# Design review of a nanobody against FliT

The site on the flagellar protein FliT from Idiomarina baltica posed a mixed chemical problem. Its helices presented leucines and aromatic rings among charged and polar side chains, so a binder had to cover greasy surface without burying polar groups unpaired. All structures and binding outcomes here were computed, and none was measured.

Target sequence: MKEALKQLQTLTQHFEQTVAAEDYAAAELALLQLEKHFTQLPDGWQNDDAIKTELLRVQETLTTYRQALQQAKDTAKDDISRLGKSKKGVKAYTK

Starting nanobody: QVQLVESGGGLVQAGGSLRLSCAASGRSLSDFAMGWFRQAPGKEREFVAVVSYDGGRTDYAHSVKGRFTISRDNAKNTVYLQMNSLKPEDTAVYYCAVLLDFSAVRQALYWGQGTQVTVSS

Here is the predicted structure of the unmutated complex.
Amino acid sequence: MKEALKQLQTLTQHFEQTVAAEDYAAAELALLQLEKHFTQLPDGWQNDDAIKTELLRVQETLTTYRQALQQAKDTAKDDISRLGKSKKGVKAYTK
Amino acid sequence: QVQLVESGGGLVQAGGSLRLSCAASGRSLSDFAMGWFRQAPGKEREFVAVVSYDGGRTDYAHSVKGRFTISRDNAKNTVYLQMNSLKPEDTAVYYCAVLLDFSAVRQALYWGQGTQVTVSS
């Protein structure tokens, strides 16, 4: 239990850092590592308040990550729209 | 502290329908996947259905697919299970569960108290 908590804390901190850095490729990999570790938690983890607290931190960071991804998607759509309007007026370089 | 309270269970004839509700208190569940599990007498608790945090993805146990529909209303902090074409084999205590929405393993963080569903032939 104690080693599982320490590894969970390390993986959670890493995930938080990748999300804060807006490194979405690294964040996706960090999330996959968290998923793998979660499947390997020792029996009885649901009775461990410290583990549950860390898992709630992961969930909060996931919410931030989802919001950041949606923002990035919206920005990309806006950029494509502006480029499309420029293309209509000037015959831009996009195919 | 999260508390989950299931309701809507009862006795119903085979072929009938029931709608289960799971109301959460103590914390908003809008960030979590939610699931339904069931336990028949003398059997282990089994997965029934799961819905993602935003309602956009669902999955079902093979035995209920096409008959049961899971849904959620995040504004009401509530999860539902619509059960149609009920069979005696569906008789069980049904449990609502909070699931972590970053894992493919359907392990619950919190469980409800359960609601009995009995389907008579």
């Amino acid at each position: 239990m104690k080693e599982a908590l320490k590894q969970l804390q390390t993986l959670t901190q890493h995930f938080e850092q990748t999300v804060a850095a807006e490194d979405y490729a690294a964040a996706e990999l960090a999330l996959l590592q968290l998923e793998k570790h979660f499947t390997q938690l020792p029996d009885g983890w649901q009775n461990d308040d410290a583990i549950k607290t860390e898992l709630l931190r992961v969930q909060e960071t996931l919410t931030t990550y989802r919001q950041a991804l949606q923002q990035a998607k919206d920005t990309a759509k806006d950029d494509i729209s502006r480029l499309g309007k420029s293309k209509k007026g000037v015959k831009a370089y996009t195919k | 502290q999260v508390q989950l309270v299931e309701s809507g269970g009862g006795l119903v004839q085979a072929g009938g329908s029931l709608r289960l509700s799971c109301a959460a208190s103590g914390r908003s569940l809008s960030d979590f996947a939610m699931g339904w599990f069931r336990q028949a007498p003398g059997k282990e608790r089994e997965f029934v259905a799961v819905v993602s945090y935003d309602g956009g993805r669902t999955d079902y146990a093979h035995s209920v697919k096409g008959r049961f529909t899971i849904s959620r209303d995040n504004a009401k902090n509530t999860v539902y299970l619509q059960m149609n074409s009920l069979k005696p084999e569906d008789t069980a205590v049904y449990y609502c569960a909070v699931l972590l929405d970053f894992s493919a393993v359907r392990q619950a963080l919190y469980w409800g108290q359960g609601t009995q569903v009995t389907v008579s032939s």

Numbering is sequential along each chain, not an antibody scheme. Initially, CDR3 lay across target Phe38, Trp45 and Leu55, CDR1 met target Leu56 and Gln59, and CDR2 reached target Arg66. Each design was made from and compared with the reference, the best nanobody so far.

1. Arg27Gln changed a CDR1 residue resting on target Leu56, and Ala108Val a CDR3 residue grazing target Trp45 and Gln46. Of the two nanobodies, the reference was by far the better predicted binder. The variant could not be placed reliably, leaving the cause unclear.

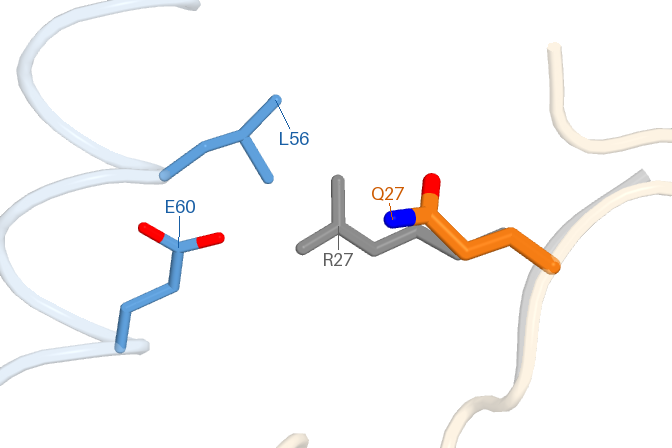
Arg27Gln is overlaid on the earlier pose near target Leu56 and Glu60, with the old side chain gray, the new orange and target residues blue. Throughout, dashed lines are the polar contacts of just the one model drawn; some don't hold up in repeat predictions, and the text doesn't count them.

2. Val50Glu altered a CDR2 residue with no steady target contact. Predicted affinity was higher, and this design became the reference. Glu50 made no steady contact either, so any effect was probably indirect. Binder Phe32 gained target Glu60 and binder Tyr53 gained target Gln67, but other contacts disappeared, and no clear explanation emerged.

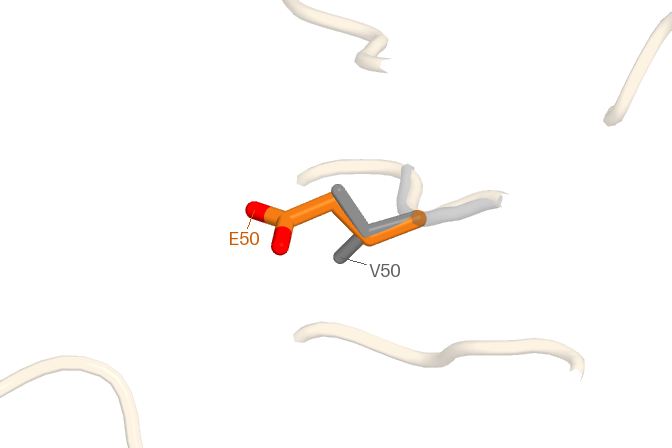
Val50Glu is shown with the old binder overlaid on the new pose and no target residue close enough to draw.

3. Phe32Tyr, Asp54Ser, Ala104Lys and Gln107Tyr came together. Phe32 had touched target Leu56, Gln59 and Glu60, and Gln107 target Phe38; the others had no steady partner. Modelled affinity rose above the reference, and all four were kept. In a shifted pose, Tyr32 added a hydrogen bond to target Glu60, while Tyr107 spanned target Phe38 and Trp45. Either might have helped, though neither was isolated. Ser54 stayed free, and Lys104 only brushed target Glu35.

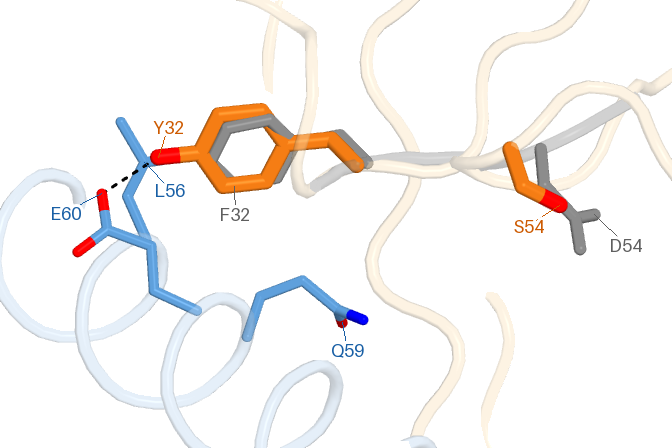
Phe32Tyr and Asp54Ser are shown with target Leu56, Gln59 and Glu60.

4. Leu99His and Lys104Met changed CDR3 residues that grazed target Gln59 and Glu35, respectively. After these mutations, predicted affinity was much lower, and both were dropped. The contacts were essentially unchanged and did not explain the loss.

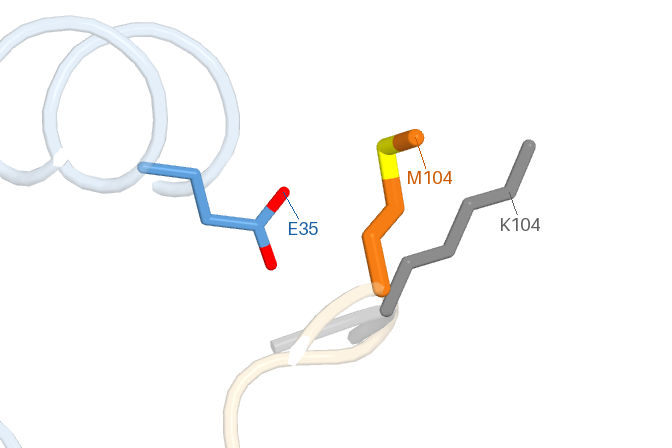
Lys104Met is shown with target Glu35.

5. Leu100Val shortened a CDR3 side chain seated against target Phe38 and Leu55. Modelling indicated a weaker interface, so leucine stayed. The pose moved, and Val100 met target Gln59 instead. Valine probably lacked the reach to cover the hydrophobic pair.

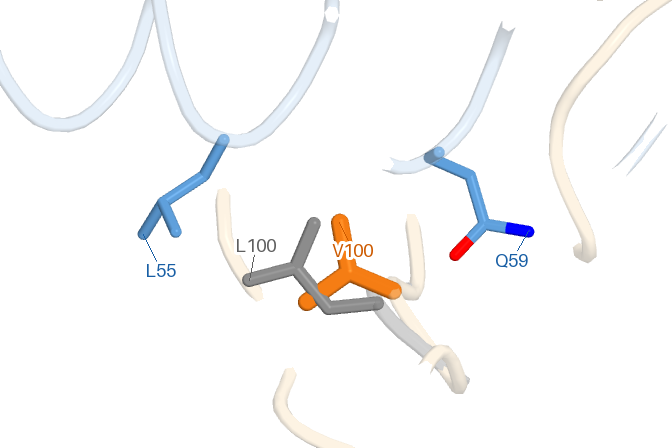
Leu100Val is shown with target Leu55 and Gln59, the old binder overlaid on the new pose.

6. Tyr110Ser replaced a CDR3 ring lying against target Lys52 and Leu56. Of the two, the reference was the better predicted binder and was retained. Ser110 held no steady contact, the pose shifted, and binder Leu109 lost its packing against target Lys52. The ring had probably supplied useful cover for the leucine and the lysine's hydrocarbon stem.

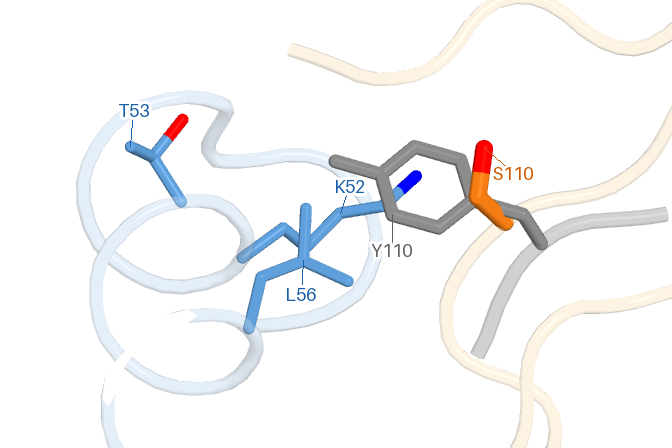
Tyr110Ser is shown with target Lys52, Thr53 and Leu56.

7. Tyr32Phe, Tyr53Trp, Lys104Pro and Tyr107Gln were combined. On the target, the old residues had respectively hydrogen-bonded to Glu60, touched Thr63 and Gln67, grazed Glu35, and covered Phe38 and Trp45. Computed affinity was far below the reference, and the set was discarded. In a shifted pose, Trp53 kept the same partners and Pro104 reached target Thr39, but the two reversions gave up their contacts with target Glu60 and Trp45. Those losses, or proline's constraint on the loop, could have contributed.

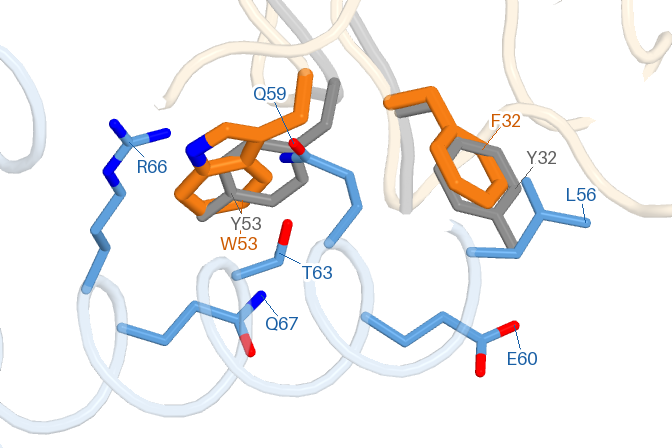
Tyr32Phe and Tyr53Trp are shown with target Leu56, Gln59, Glu60, Thr63, Arg66 and Gln67.

8. Arg27Tyr and Tyr53Glu replaced an arginine that touched target Leu56 and paired with Glu60, and a ring against target Thr63 and Gln67. Expected affinity sank far below the reference, and neither was kept. Tyr27 lost steady contact, while Glu53 hydrogen-bonded to target Thr63 and formed a salt bridge with Arg66. The new polar bonds apparently could not repay the lost packing and ion pair.

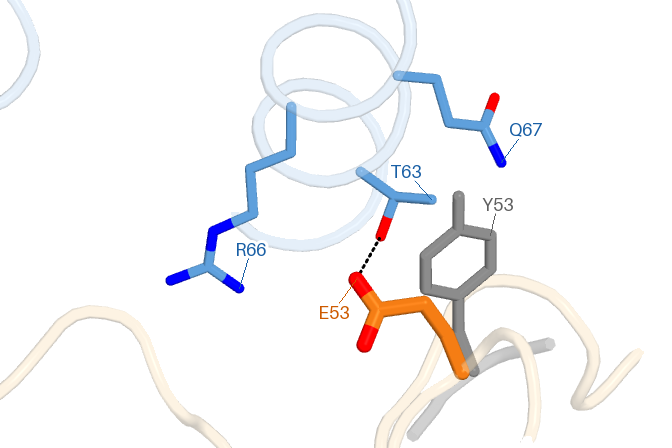
Tyr53Glu is shown with target Thr63, Arg66 and Gln67.

9. Asp101Gln and Tyr107Phe altered CDR3. The aspartate had bonded to target Gln59 and formed a salt bridge with Arg66, and the tyrosine had covered target Phe38 and Trp45. Afterwards, predicted affinity was much lower, and the reference stood. The pose moved, Gln101 kept only the backbone hydrogen bonds, and Phe107 lost target Trp45. Both charge pairing and aromatic coverage may have mattered.

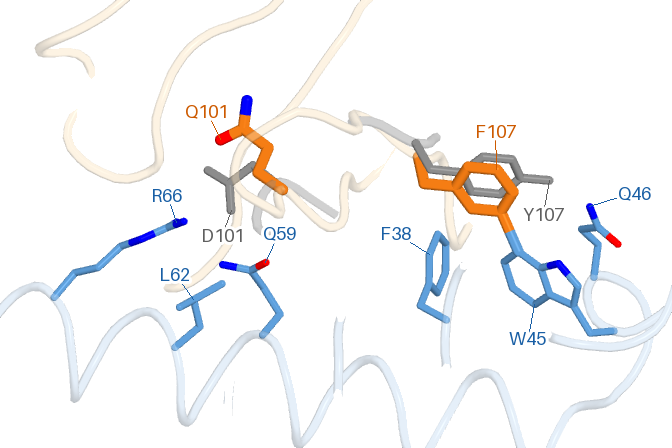
Asp101Gln and Tyr107Phe are shown with target Phe38, Trp45, Gln46, Gln59, Leu62 and Arg66.

10. Phe102Leu and Ser103His changed a CDR3 ring against target Glu35, Phe38 and Val58, and a serine skimming target Leu31, Glu35 and Arg66. Modelling indicated a stronger interface, and both were carried forward. Leu102 met target Glu35 and Leu62, while His103 rested on target Leu31 and Glu35, with a backbone hydrogen bond to the latter. Redistributing bulk along the loop plausibly improved its fit.

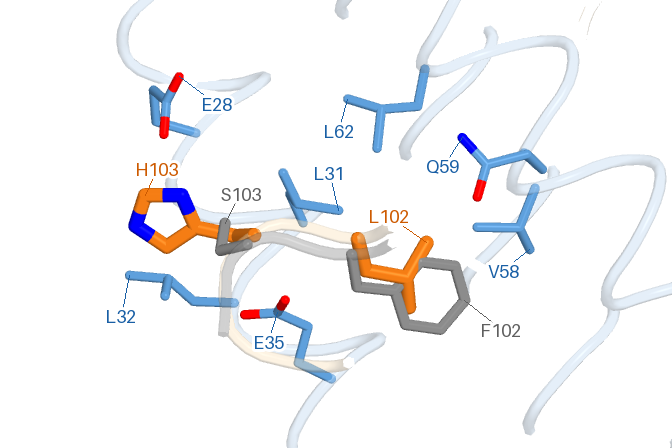
Phe102Leu and Ser103His are shown with target Glu28, Leu31, Leu32, Glu35, Val58, Gln59 and Leu62.

11. Tyr32Phe and Asp101Ser changed the side chains that hydrogen-bonded to target Glu60 and paired with target Arg66. Between variant and reference, predicted binding favored the reference, which stayed. Phe32 preserved the packing and Ser101 the backbone bonds, but both side-chain bonds vanished, suggesting that at least one was useful. Binder His103 also slipped off target Leu31.

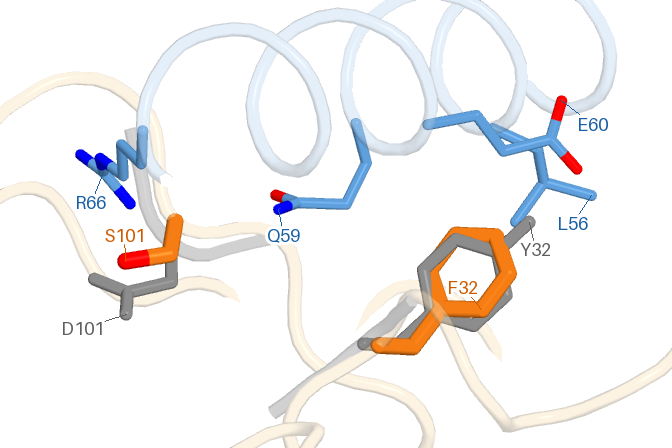
Tyr32Phe and Asp101Ser are shown with target Leu56, Gln59, Glu60 and Arg66.

12. Leu100Trp, His103Arg, Tyr107Asn and Tyr110Asn changed CDR3 residues that together covered target Leu31, Glu35, Phe38, Trp45, Lys52, Leu55 and Leu56. Computed affinity was far lower than the reference's, and none was kept. No dependable pose emerged. Crowding by tryptophan and the loss of two tyrosine rings were possible causes.

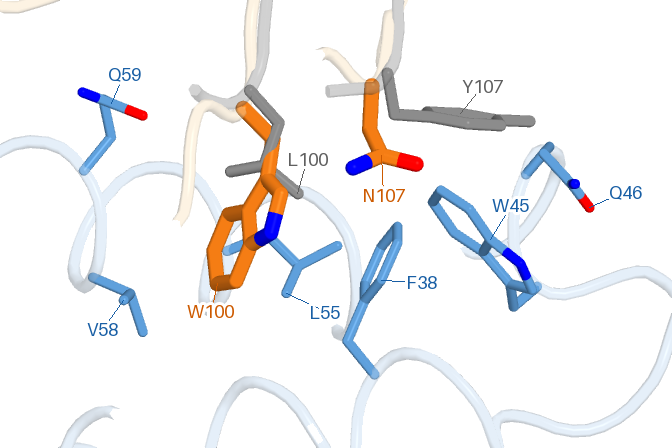
Leu100Trp and Tyr107Asn are shown with target Phe38, Trp45, Gln46, Leu55, Val58 and Gln59.

13. Asp31Asn neutralized a CDR1 acid against target Glu60 and Thr63, while Leu102Glu replaced a leucine against target Glu35 and Leu62. Predicted affinity fell far below the reference, and both were dropped. The binding geometry was uncertain, but a carboxylate between an acid and a leucine would likely have suffered repulsion and poor hydration.

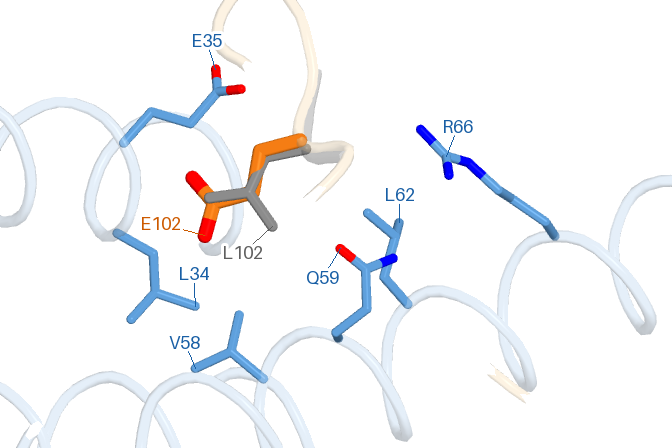
Leu102Glu is overlaid on the earlier pose with target Leu34, Glu35, Val58, Gln59, Leu62 and Arg66.

14. Asp31Tyr and His103Asp replaced the acid beside target Glu60 and the histidine on target Leu31 and Glu35. After these mutations, predicted affinity was higher, and this design became the reference. Tyr31 kept the packing and the backbone bond to target Thr63 without the like-charge pairing. Asp103, though near target Glu28, took over the salt bridge to target Arg66 from binder Asp101, and binder Lys104 settled against target Leu32 and Glu35. Relieved repulsion in CDR1, a better seated CDR3, or both could explain the gain.

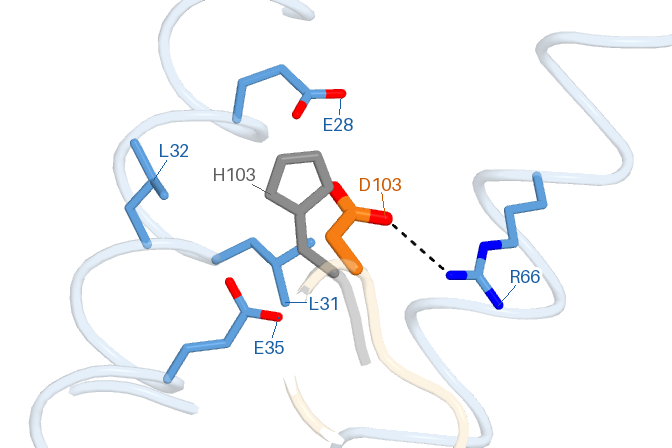
His103Asp is shown with target Glu28, Leu31, Leu32, Glu35 and Arg66.

15. Tyr110Lys replaced the ring on target Lys52 and Leu56. Modelling indicated a much weaker interface, so tyrosine stayed. Lys110 found no steady partner, the pose shifted, and binder Asp103 lost its hold on target Leu31 and Glu35. As with serine, missing ring contacts probably hurt, perhaps compounded by repulsion from target Lys52.

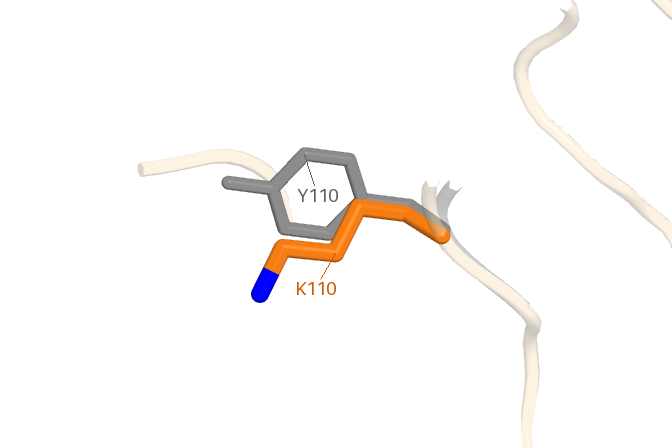
Tyr110Lys is shown with the old binder overlaid on the new pose and no target residue close enough to draw.

16. Tyr53Gln, Leu100Ile, Leu102Ile and Asp103Tyr came together. The old residues' target partners had included, respectively, Thr63 and Gln67, Phe38 and Leu55, Glu35 and Leu62, and Leu31 and Arg66. Of the two designs, the reference was predicted to bind better and was retained. In a shifted pose, Gln53 hydrogen-bonded to target Thr63, both isoleucines touched target Leu55, and Tyr103 lay on target Glu35, Phe38 and Thr39. Losing the salt bridge and binder Lys104's contacts may have outweighed these additions.

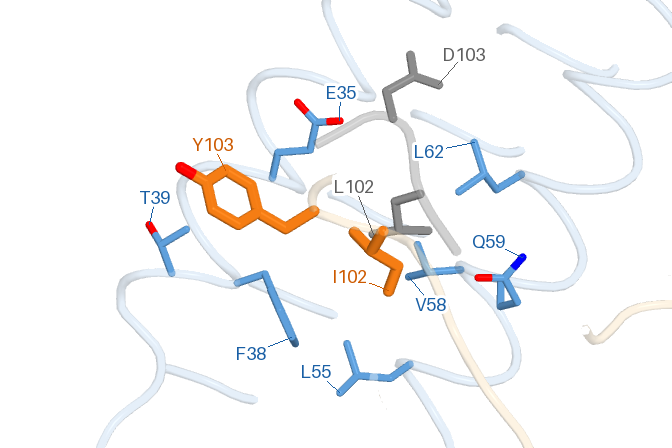
Leu102Ile and Asp103Tyr are shown with target Glu35, Phe38, Thr39, Leu55, Val58, Gln59 and Leu62.

Design 14 was the best overall, with a confidently modelled interface and far better predicted binding than the start. It carried Asp31Tyr, Phe32Tyr, Val50Glu, Asp54Ser, Phe102Leu, Ser103Asp, Ala104Lys and Gln107Tyr.

Final sequence: QVQLVESGGGLVQAGGSLRLSCAASGRSLSYYAMGWFRQAPGKEREFVAEVSYSGGRTDYAHSVKGRFTISRDNAKNTVYLQMNSLKPEDTAVYYCAVLLDLDKVRYALYWGQGTQVTVSS

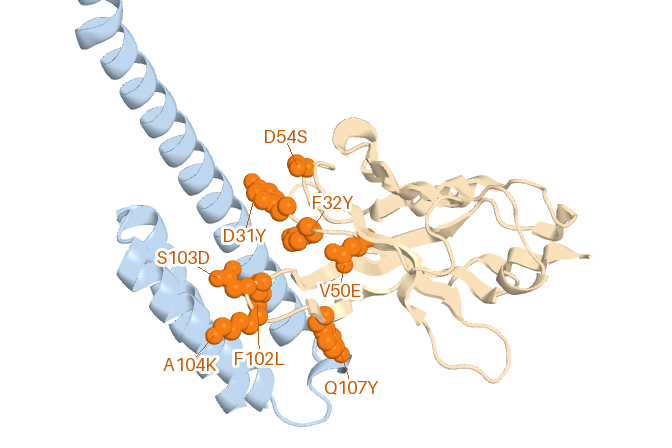
The final complex is shown with the target pale blue, the binder pale orange and side chains that differ from the start as orange spheres.

The predictions favored broad hydrophobic coverage by CDR3, bordered by matched polar groups. Single mutations gave the clearest support to binder Leu100, against target Phe38 and Leu55, and binder Tyr110, against target Lys52 and Leu56. Binder Glu50 also helped on its own, without steady target contact.

Evidence from combined mutations was less direct. It favored binder Tyr107 across target Phe38 and Trp45, binder Leu102 against target Leu62, and an aspartate at binder position 101 or 103 paired with target Arg66. Around target Glu60, the preferred binder residues were a cationic Arg27, a hydrogen-bonding Tyr32 and a neutral Tyr31. The predictions disfavored shortening binder Leu100 or replacing Tyr110 with a small or cationic side chain and, less certainly, placing an acid at binder position 102 or trading established packing for new polar bonds.